Biochemist: The target is 50S ribosomal protein L7ae from Oscillospiraceae: MMSYSKCAVKIMDKVYKALGLAKRAGKVKSGEKNCKDAIISGMAYLVILAEDISKNTHKNITDSCKYYNVEYVTFGNMLNLGHAIGNDFNACVAVCDEGLAGLVKKNLLQI

The starting minibinder is: QQQERLERLLARAERLRELFIELADEFLDARVEVEEEEEDGEETEELFDEIERFLAALFAIIFIAIEIVRRALEREEEEEQ

In silico complex, binder last:
């Protein structure tokens, strides 16, 4: 496992907190089915996939993102992603507001 | 004209949403920095959580206001066909 700088750890923490804010604002869909539905329906502006999900789940979601032209990134793990939005764990999260997705993405690009 | 007024209102509401995103960004920066420097921050964490709940509620209100204005614009455009 690669070691992260103090700056990178802060930025990662901010990403999780931004996802929490988006969830409280009602702008997050979580889980494979809900994320896929959001991708297909045009509601998803950014999809985040945990690094420790299965190859099958990863392919299923990213194929949908590519087909429907939805941006996605791989970040974190299922435990931390779940905790960020108030769940035990989650394989993927869809951010369903353009501005909030931009906030999350801005911080992801700094890592 | 009514359509022009609604368009100006929408533009102002969208600017407010953009400013909210900037505020949220700055708040989260501050929260991360304070949490790193303060280890016994139970009261500080409760304050940050309360502010975060208020920010989320504000965003929801701004979103609803924008949707109301957009729906009103759609009705005006349909009536002018």
């Amino acid at each position: 496992m690669m070691s992260y700088s103090k700056c990178a750890v802060k930025i990662m923490d901010k990403v999780y907190k931004a996802l929490g804010l988006a969830k409280r604002a009602g702008k997050v869909k979580s889980g494979e089915k809900n994320c896929k539905d959001a991708i297909i329906s045009g509601m998803a502006y950014l999809v985040i996939l945990a690094e420790d999900i299965s190859k099958n789940t990863h392919k299923n979601i990213t194929d949908s993102c590519k087909y429907y032209n939805v941006e996605y990134v791989t970040f974190g793990n299922m435990l931390n992603l779940g905790h960020a939005i108030g769940n035990d764990f989650n394989a993927c999260v869809a951010v369903c507001d353009e501005g909030l997705a931009g906030l999350v993405k801005k911080n992801l690009l700094q890592i | 004209q009514q359509q022009e007024r609604l368009e100006r209102l929408l533009a102002r509401a969208e600017r407010l949403r953009e400013l909210f995103i900037e505020l949220a960004d700055e708040f989260l920066d501050a929260r991360v920095e304070v949490e790193e420097e303060e280890e016994d921050g139970e009261e500080t964490e409760e304050l940050f959580d309360e502010i975060e709940r208020f920010l989320a509620a504000l965003f929801a209100i701004i979103f609803i206001a924008i949707e109301i204005v957009r729906r009103a614009l759609e009705r005006e455009e349909e009536e002018e066909q």

Structural biologist: All structures and effects on binding discussed here are computed predictions, not measurements.

Biochemist: The first trial is Asp25→Ala in the binder. What does that aspartate do?

Structural biologist: From helix 1, it forms salt bridges with target Lys14 and Lys106, makes a backbone hydrogen bond to Lys14, and rests against Leu103. The mutation is predicted to be harmful. Alanine only grazes Leu103 and Lys106, and losing the charge pairing probably explains the cost. The starting design remains the reference, the best so far, on which each trial builds.

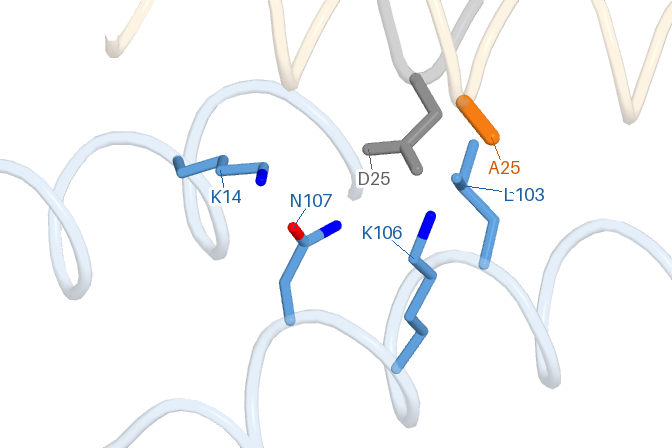
Binder Asp25→Ala beside target Lys14, Leu103 and Lys106, with the old side chain gray, the new one orange and target residues blue. Only one of the repeated predictions is pictured each time, with dashes for its possible hydrogen bonds; the description keeps to bonds found in a majority of the models.

Biochemist: What about Arg31→Gln?

Structural biologist: This helix 1 arginine lies against target Lys17, positive beside positive. Expected affinity is about unchanged, so the reference stays. Glutamine keeps the contact without the charge, suggesting that the repulsion costs little.

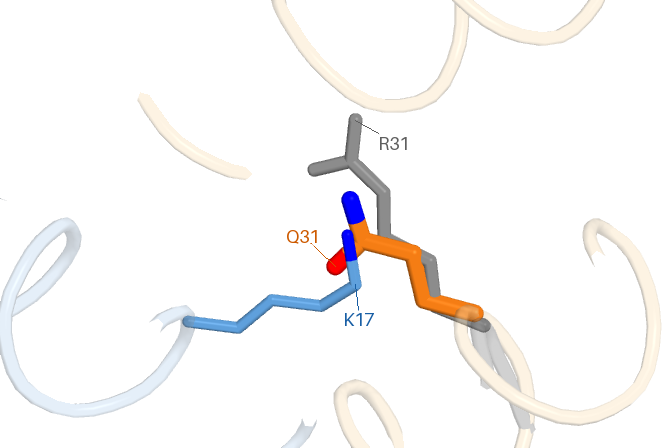
Binder Arg31→Gln next to target Lys17.

Biochemist: And Leu28→Phe together with Glu52→Asp?

Structural biologist: Leu28, in helix 1, nestles against target Lys14, Lys17 and Ala18, while Glu52, in helix 2, forms a salt bridge with target Arg24. The pair comes out far behind in the prediction and is dropped. Phenylalanine additionally reaches target Leu21, but binder Asp25 loses its bridge to Lys14, and the shorter Asp52 hardly reaches Arg24. Either ring bulk or the shortened acid could be responsible.

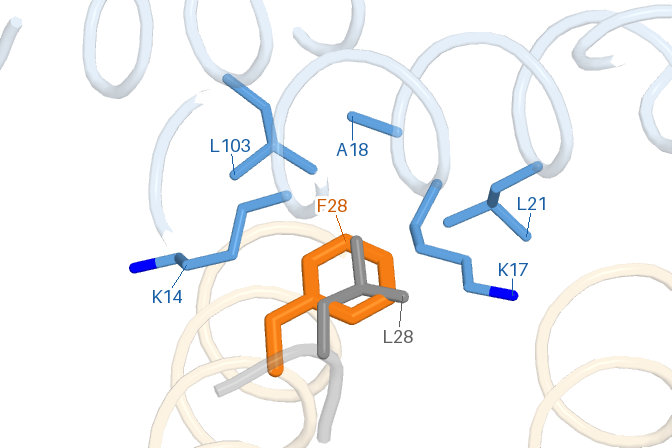
Binder Leu28→Phe among target Lys14, Lys17, Ala18 and Leu21.

Biochemist: How does Ala24→Glu with Glu52→Met fare?

Structural biologist: Binder Ala24, in helix 1, just brushes target Leu21 and Leu103, and Glu52 pairs with target Arg24. This is a far poorer predicted binder, and it is set aside. Its placement on the target is too uncertain to read contacts from. Putting a charge beside leucines and removing a salt bridge could both hurt, but that is conjecture.

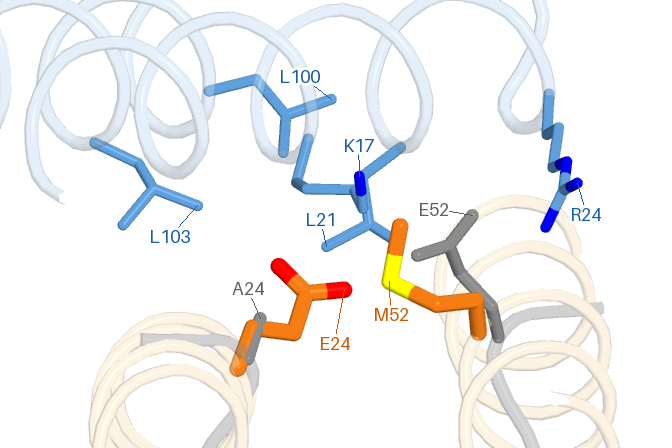
Binder Ala24→Glu and Glu52→Met with target Leu21, Arg24 and Leu103.

Biochemist: What happens with Arg31→Asp and Asp49→Gly?

Structural biologist: Arg31 adjoins target Lys17, and Asp49, in helix 2, holds target Arg24 through a salt bridge and a backbone hydrogen bond. Together the mutations are expected to reduce affinity, so neither is kept. Asp31 does pair with Lys17, but Gly49 has no stable contact, and binder Asp25, Leu28 and Asp29 lose interactions with target Lys14. Those losses, perhaps with glycine's tendency to loosen helices, seem to outweigh the new bridge.

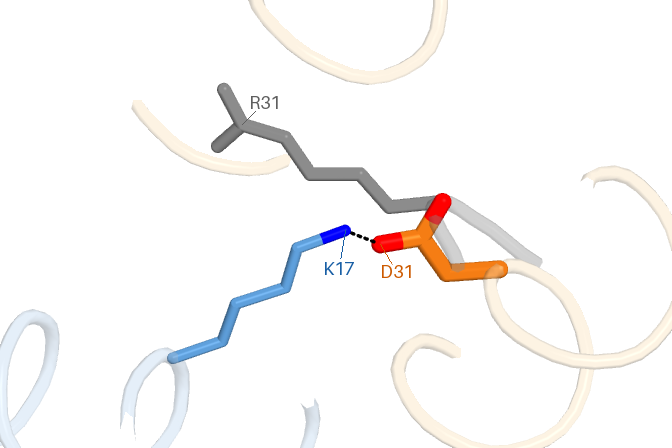
Binder Arg31→Asp beside target Lys17.

Biochemist: What does Glu36→Ser do?

Structural biologist: Glu36, in helix 1, leans on target Lys10 and forms a salt bridge with it. The mutation is predicted to be helpful, and this design becomes the reference. Serine still touches Lys10, without the bridge. The contacts don't explain the gain.

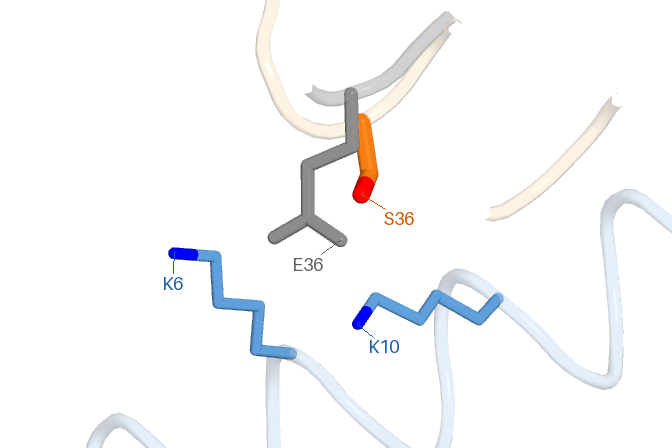
Binder Glu36→Ser near target Lys6 and Lys10.

Biochemist: With Ser36 in place, what about Leu28→Phe alone?

Structural biologist: The leucine still sits against target Lys14, Lys17 and Ala18. Replacing it is expected to reduce affinity sharply, so the reference stands. The ring leaves Lys14 and meets target Leu21 and Leu103, while binder Asp49 loses its bridge to target Arg24. It is probably too bulky to let the helices settle, and could by itself account for the earlier result with Asp52.

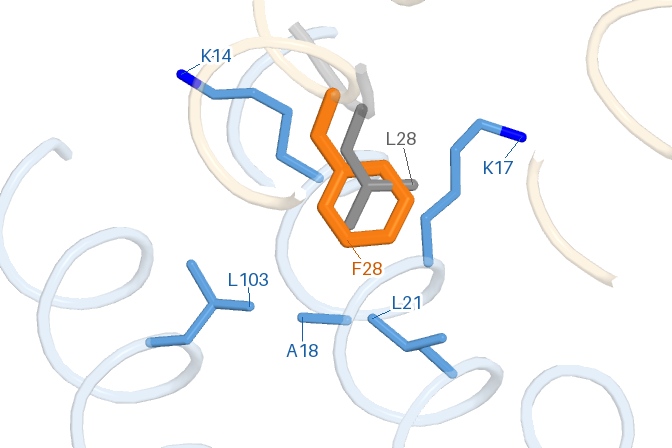
Binder Leu28→Phe with target Lys14, Lys17, Ala18, Leu21 and Leu103.

Biochemist: The next trial combines Glu33→Asp and Phe59→Tyr. Where do they sit?

Structural biologist: Glu33, in helix 1, pairs with target Lys10. Phe59, in helix 2, covers a nonpolar patch of target Leu21, Ala25 and Leu100. The combination is predicted to be harmless, but isn't adopted. Asp33 preserves the bridge. Tyrosine retains Leu100 and hydrogen-bonds to target Asp97, which loses its salt bridge to binder Arg17, so the exchange may roughly cancel.

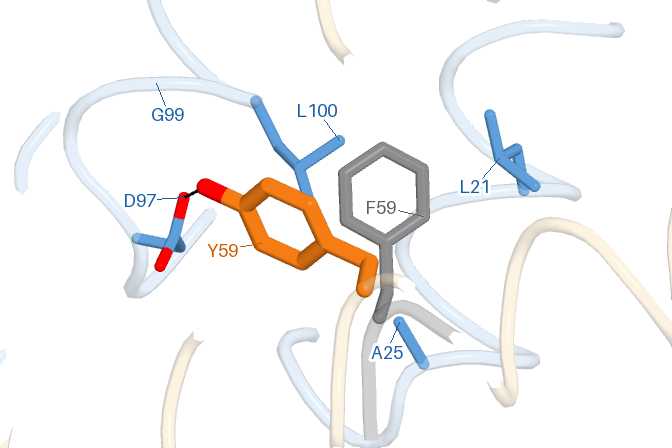
Binder Phe59→Tyr among target Leu21, Ala25, Asp97 and Leu100.

Biochemist: And Glu33→Arg with Phe59→Ala, at the same positions?

Structural biologist: The old residues again engage target Lys10 and the nonpolar patch. This design falls far behind in the prediction and is discarded. Arg33 finds no lasting partner, and Ala59 only skims target Ala25. Reversing a charge near lysine and removing a large hydrophobic side chain are both plausible causes, which this trial can't separate.

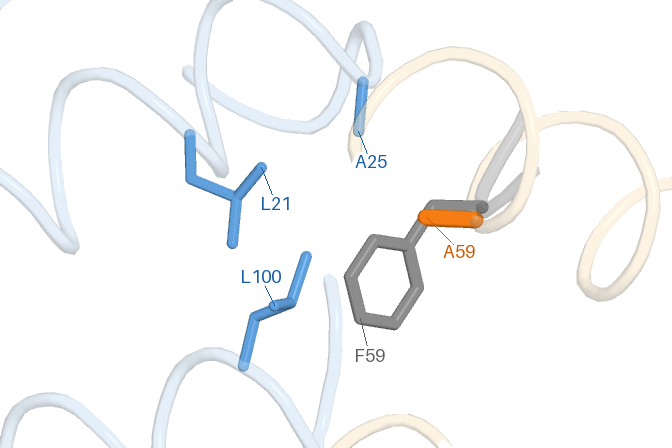
Binder Phe59→Ala facing target Leu21, Ala25 and Leu100.

Biochemist: What about Ala24→Val plus Leu28→Met?

Structural biologist: Binder Ala24 lightly touches target Leu21 and Leu103, one helical turn from where Leu28 meets target Lys14, Lys17 and Ala18. The pair is predicted to be very harmful and isn't kept. Both new side chains press on Leu21, and methionine gives up Ala18. Crowding may be the problem, though neither mutation can be singled out.

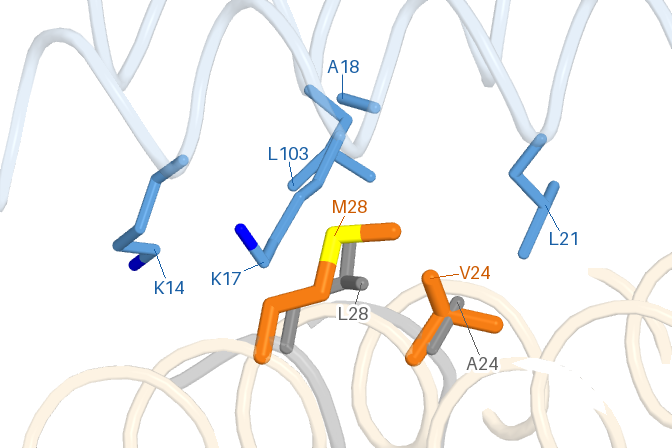
Binder Ala24→Val and Leu28→Met near target Lys14, Lys17, Ala18 and Leu21.

Biochemist: How about Leu28→Ile with Ala60→Lys?

Structural biologist: Leu28 has those same neighbors, and Ala60, in helix 2, scarcely reaches target Ala25. The result is a better predicted binder, so both mutations join Ser36 in the reference. Isoleucine keeps leucine's partners, while Lys60 lies along Ala25 and hydrogen-bonds to the backbone of target Arg24. Binder Asp25 settles against target Lys106 and loses its bridge to target Lys14. The lysine's reach is an appealing explanation, but isoleucine's shape may also contribute.

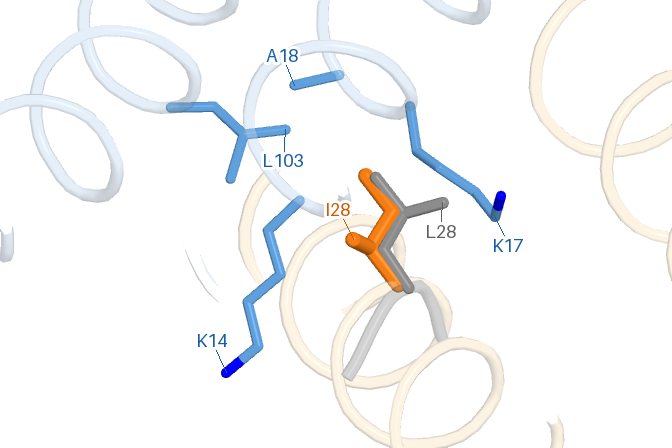
Binder Leu28→Ile among target Lys14, Lys17 and Ala18.

Biochemist: What comes of Ile21→Leu and Arg53→Gln?

Structural biologist: Binder Ile21, in helix 1, contacts target Gly99 and Leu100, and Arg53, in helix 2, lies against the similarly charged target Arg24. The design comes out about level in the prediction, leaving the reference as it is. The new leucine keeps only Gly99, and glutamine still touches Arg24. Binder Arg17 and Phe63 lose contacts around target Asp97, which might offset any relief from repulsion.

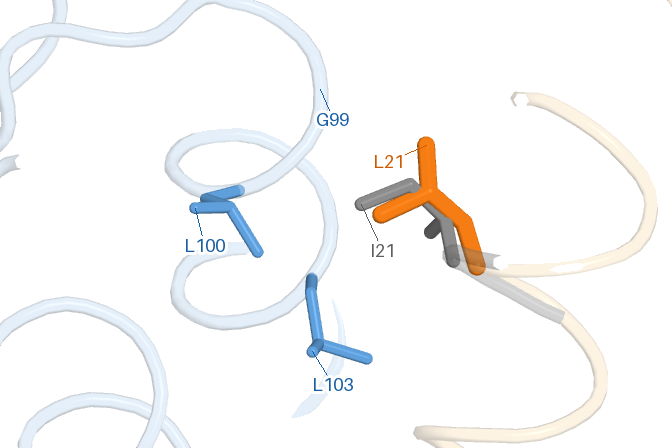
Binder Ile21→Leu beside target Gly99, Leu100 and Leu103.

Biochemist: And Asp25→Ala combined with Ala56→Val?

Structural biologist: Asp25 now touches target Leu103 and pairs with target Lys106, while Ala56, in helix 2, rests on target Arg24. Predicted affinity hardly moves, and neither is carried forward. Ala25 makes only glancing contact, and valine stays on Arg24, though binder Asp49 loses its bridge there. Asp25 may matter less now that its bridge to target Lys14 is already gone, or valine may compensate.

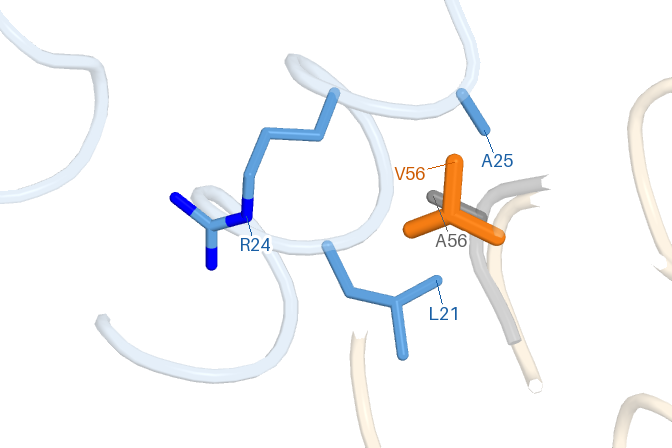
Binder Ala56→Val near target Leu21, Arg24 and Ala25.

Biochemist: What does Arg15→Ala do?

Structural biologist: This helix 1 arginine has no consistent contact with the target. The mutation is predicted to be harmless, with no gain to change the reference. Alanine has no partner either, as expected for a position outside the interface.

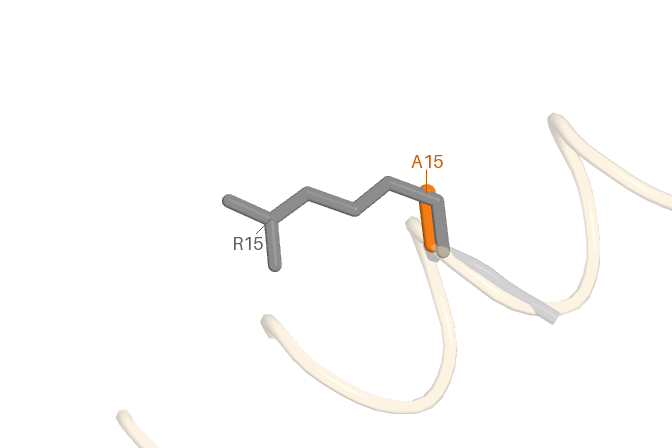
Binder Arg15→Ala, with no target residue near enough to draw.

Biochemist: What about Glu52→Tyr?

Structural biologist: Glu52 both lies against target Arg24 and pairs with its charge. The mutant is a poorer predicted binder, so glutamate stays. Tyrosine instead contacts target Lys17 and Leu21 and hydrogen-bonds to the Lys17 backbone. These contacts apparently can't replace an acid that reaches Arg24.

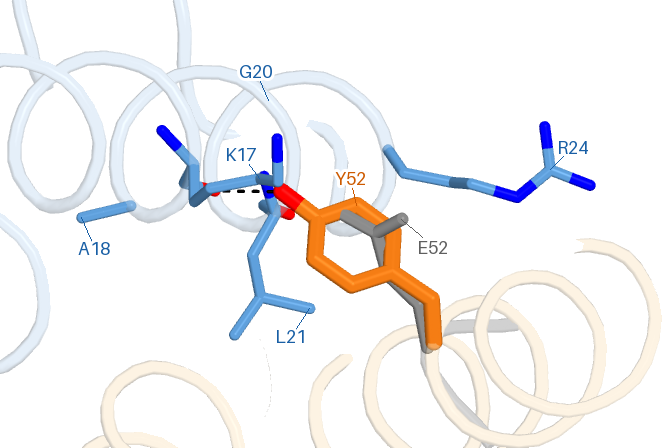
Binder Glu52→Tyr with target Lys17, Leu21 and Arg24.

Biochemist: And Asp25→Ala with Asp49→Glu?

Structural biologist: Asp25 engages target Leu103 and Lys106, and Asp49 bridges to target Arg24. Expected affinity is much the same, so the reference holds. Alanine again only brushes its neighbors, while glutamate preserves the bridge. This fits Asp25 being dispensable in this background, although its removal isn't tested alone here.

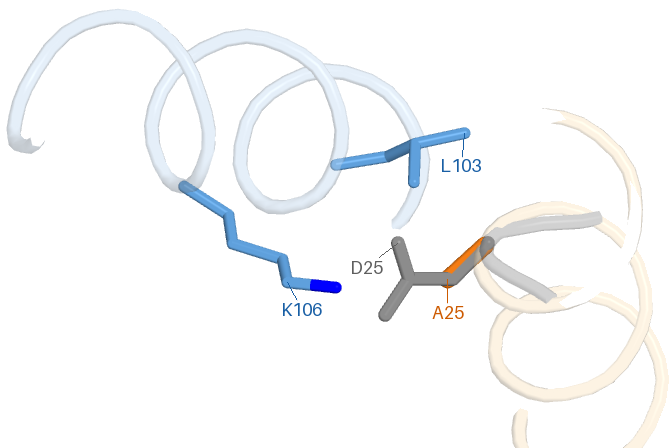
Binder Asp25→Ala beside target Leu103 and Lys106.

Biochemist: Which design is best overall?

Structural biologist: The one carrying Leu28→Ile, Glu36→Ser and Ala60→Lys. It comes out far ahead of the start in the prediction, with a confidently modelled interface. Its sequence is: QQQERLERLLARAERLRELFIELADEFIDARVEVESEEEDGEETEELFDEIERFLAALFKIIFIAIEIVRRALEREEEEEQ

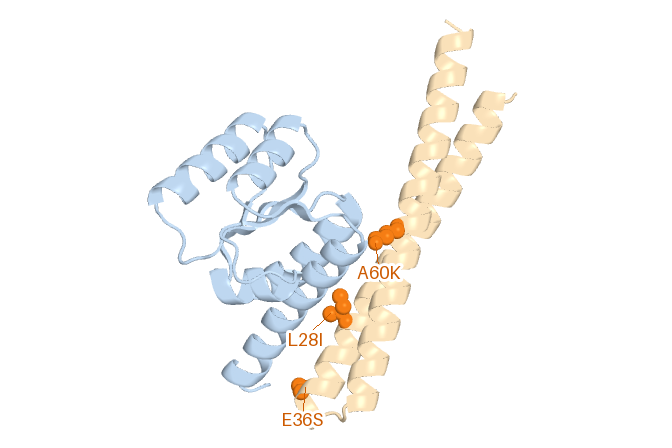
The final complex, with the target pale blue, the binder pale orange and side chains that differ from the start as orange spheres.

Biochemist: So what does this target want from a binder?

Structural biologist: The predictions favor nonpolar contacts bordered by acids that meet the target's positive side chains. On binder helix 1, position 28 suits isoleucine or leucine against target Lys14, Lys17 and Ala18. Binder Asp25, Asp29, Glu33 and Glu35 pair with target lysines, yet not every salt bridge pays: serine is preferred to glutamate at position 36.

On helix 2, they favor acids at binder positions 49 and 52 around target Arg24, with either acid tolerated at 49 and glutamate preferred at 52. They also favor an aromatic ring at 59 against target Leu100, which binder Ile21 and Phe63 touch too. Lysine at 60, reaching the target backbone, is favored in combination with Ile28.

The clearest things to avoid are phenylalanine at 28 and tyrosine at 52, each predicted to be harmful alone despite making new contacts. On evidence from paired mutations only, the predictions also discourage enlarging binder Ala24, methionine at 28, glycine at 49, and arginine at 33 together with alanine at 59.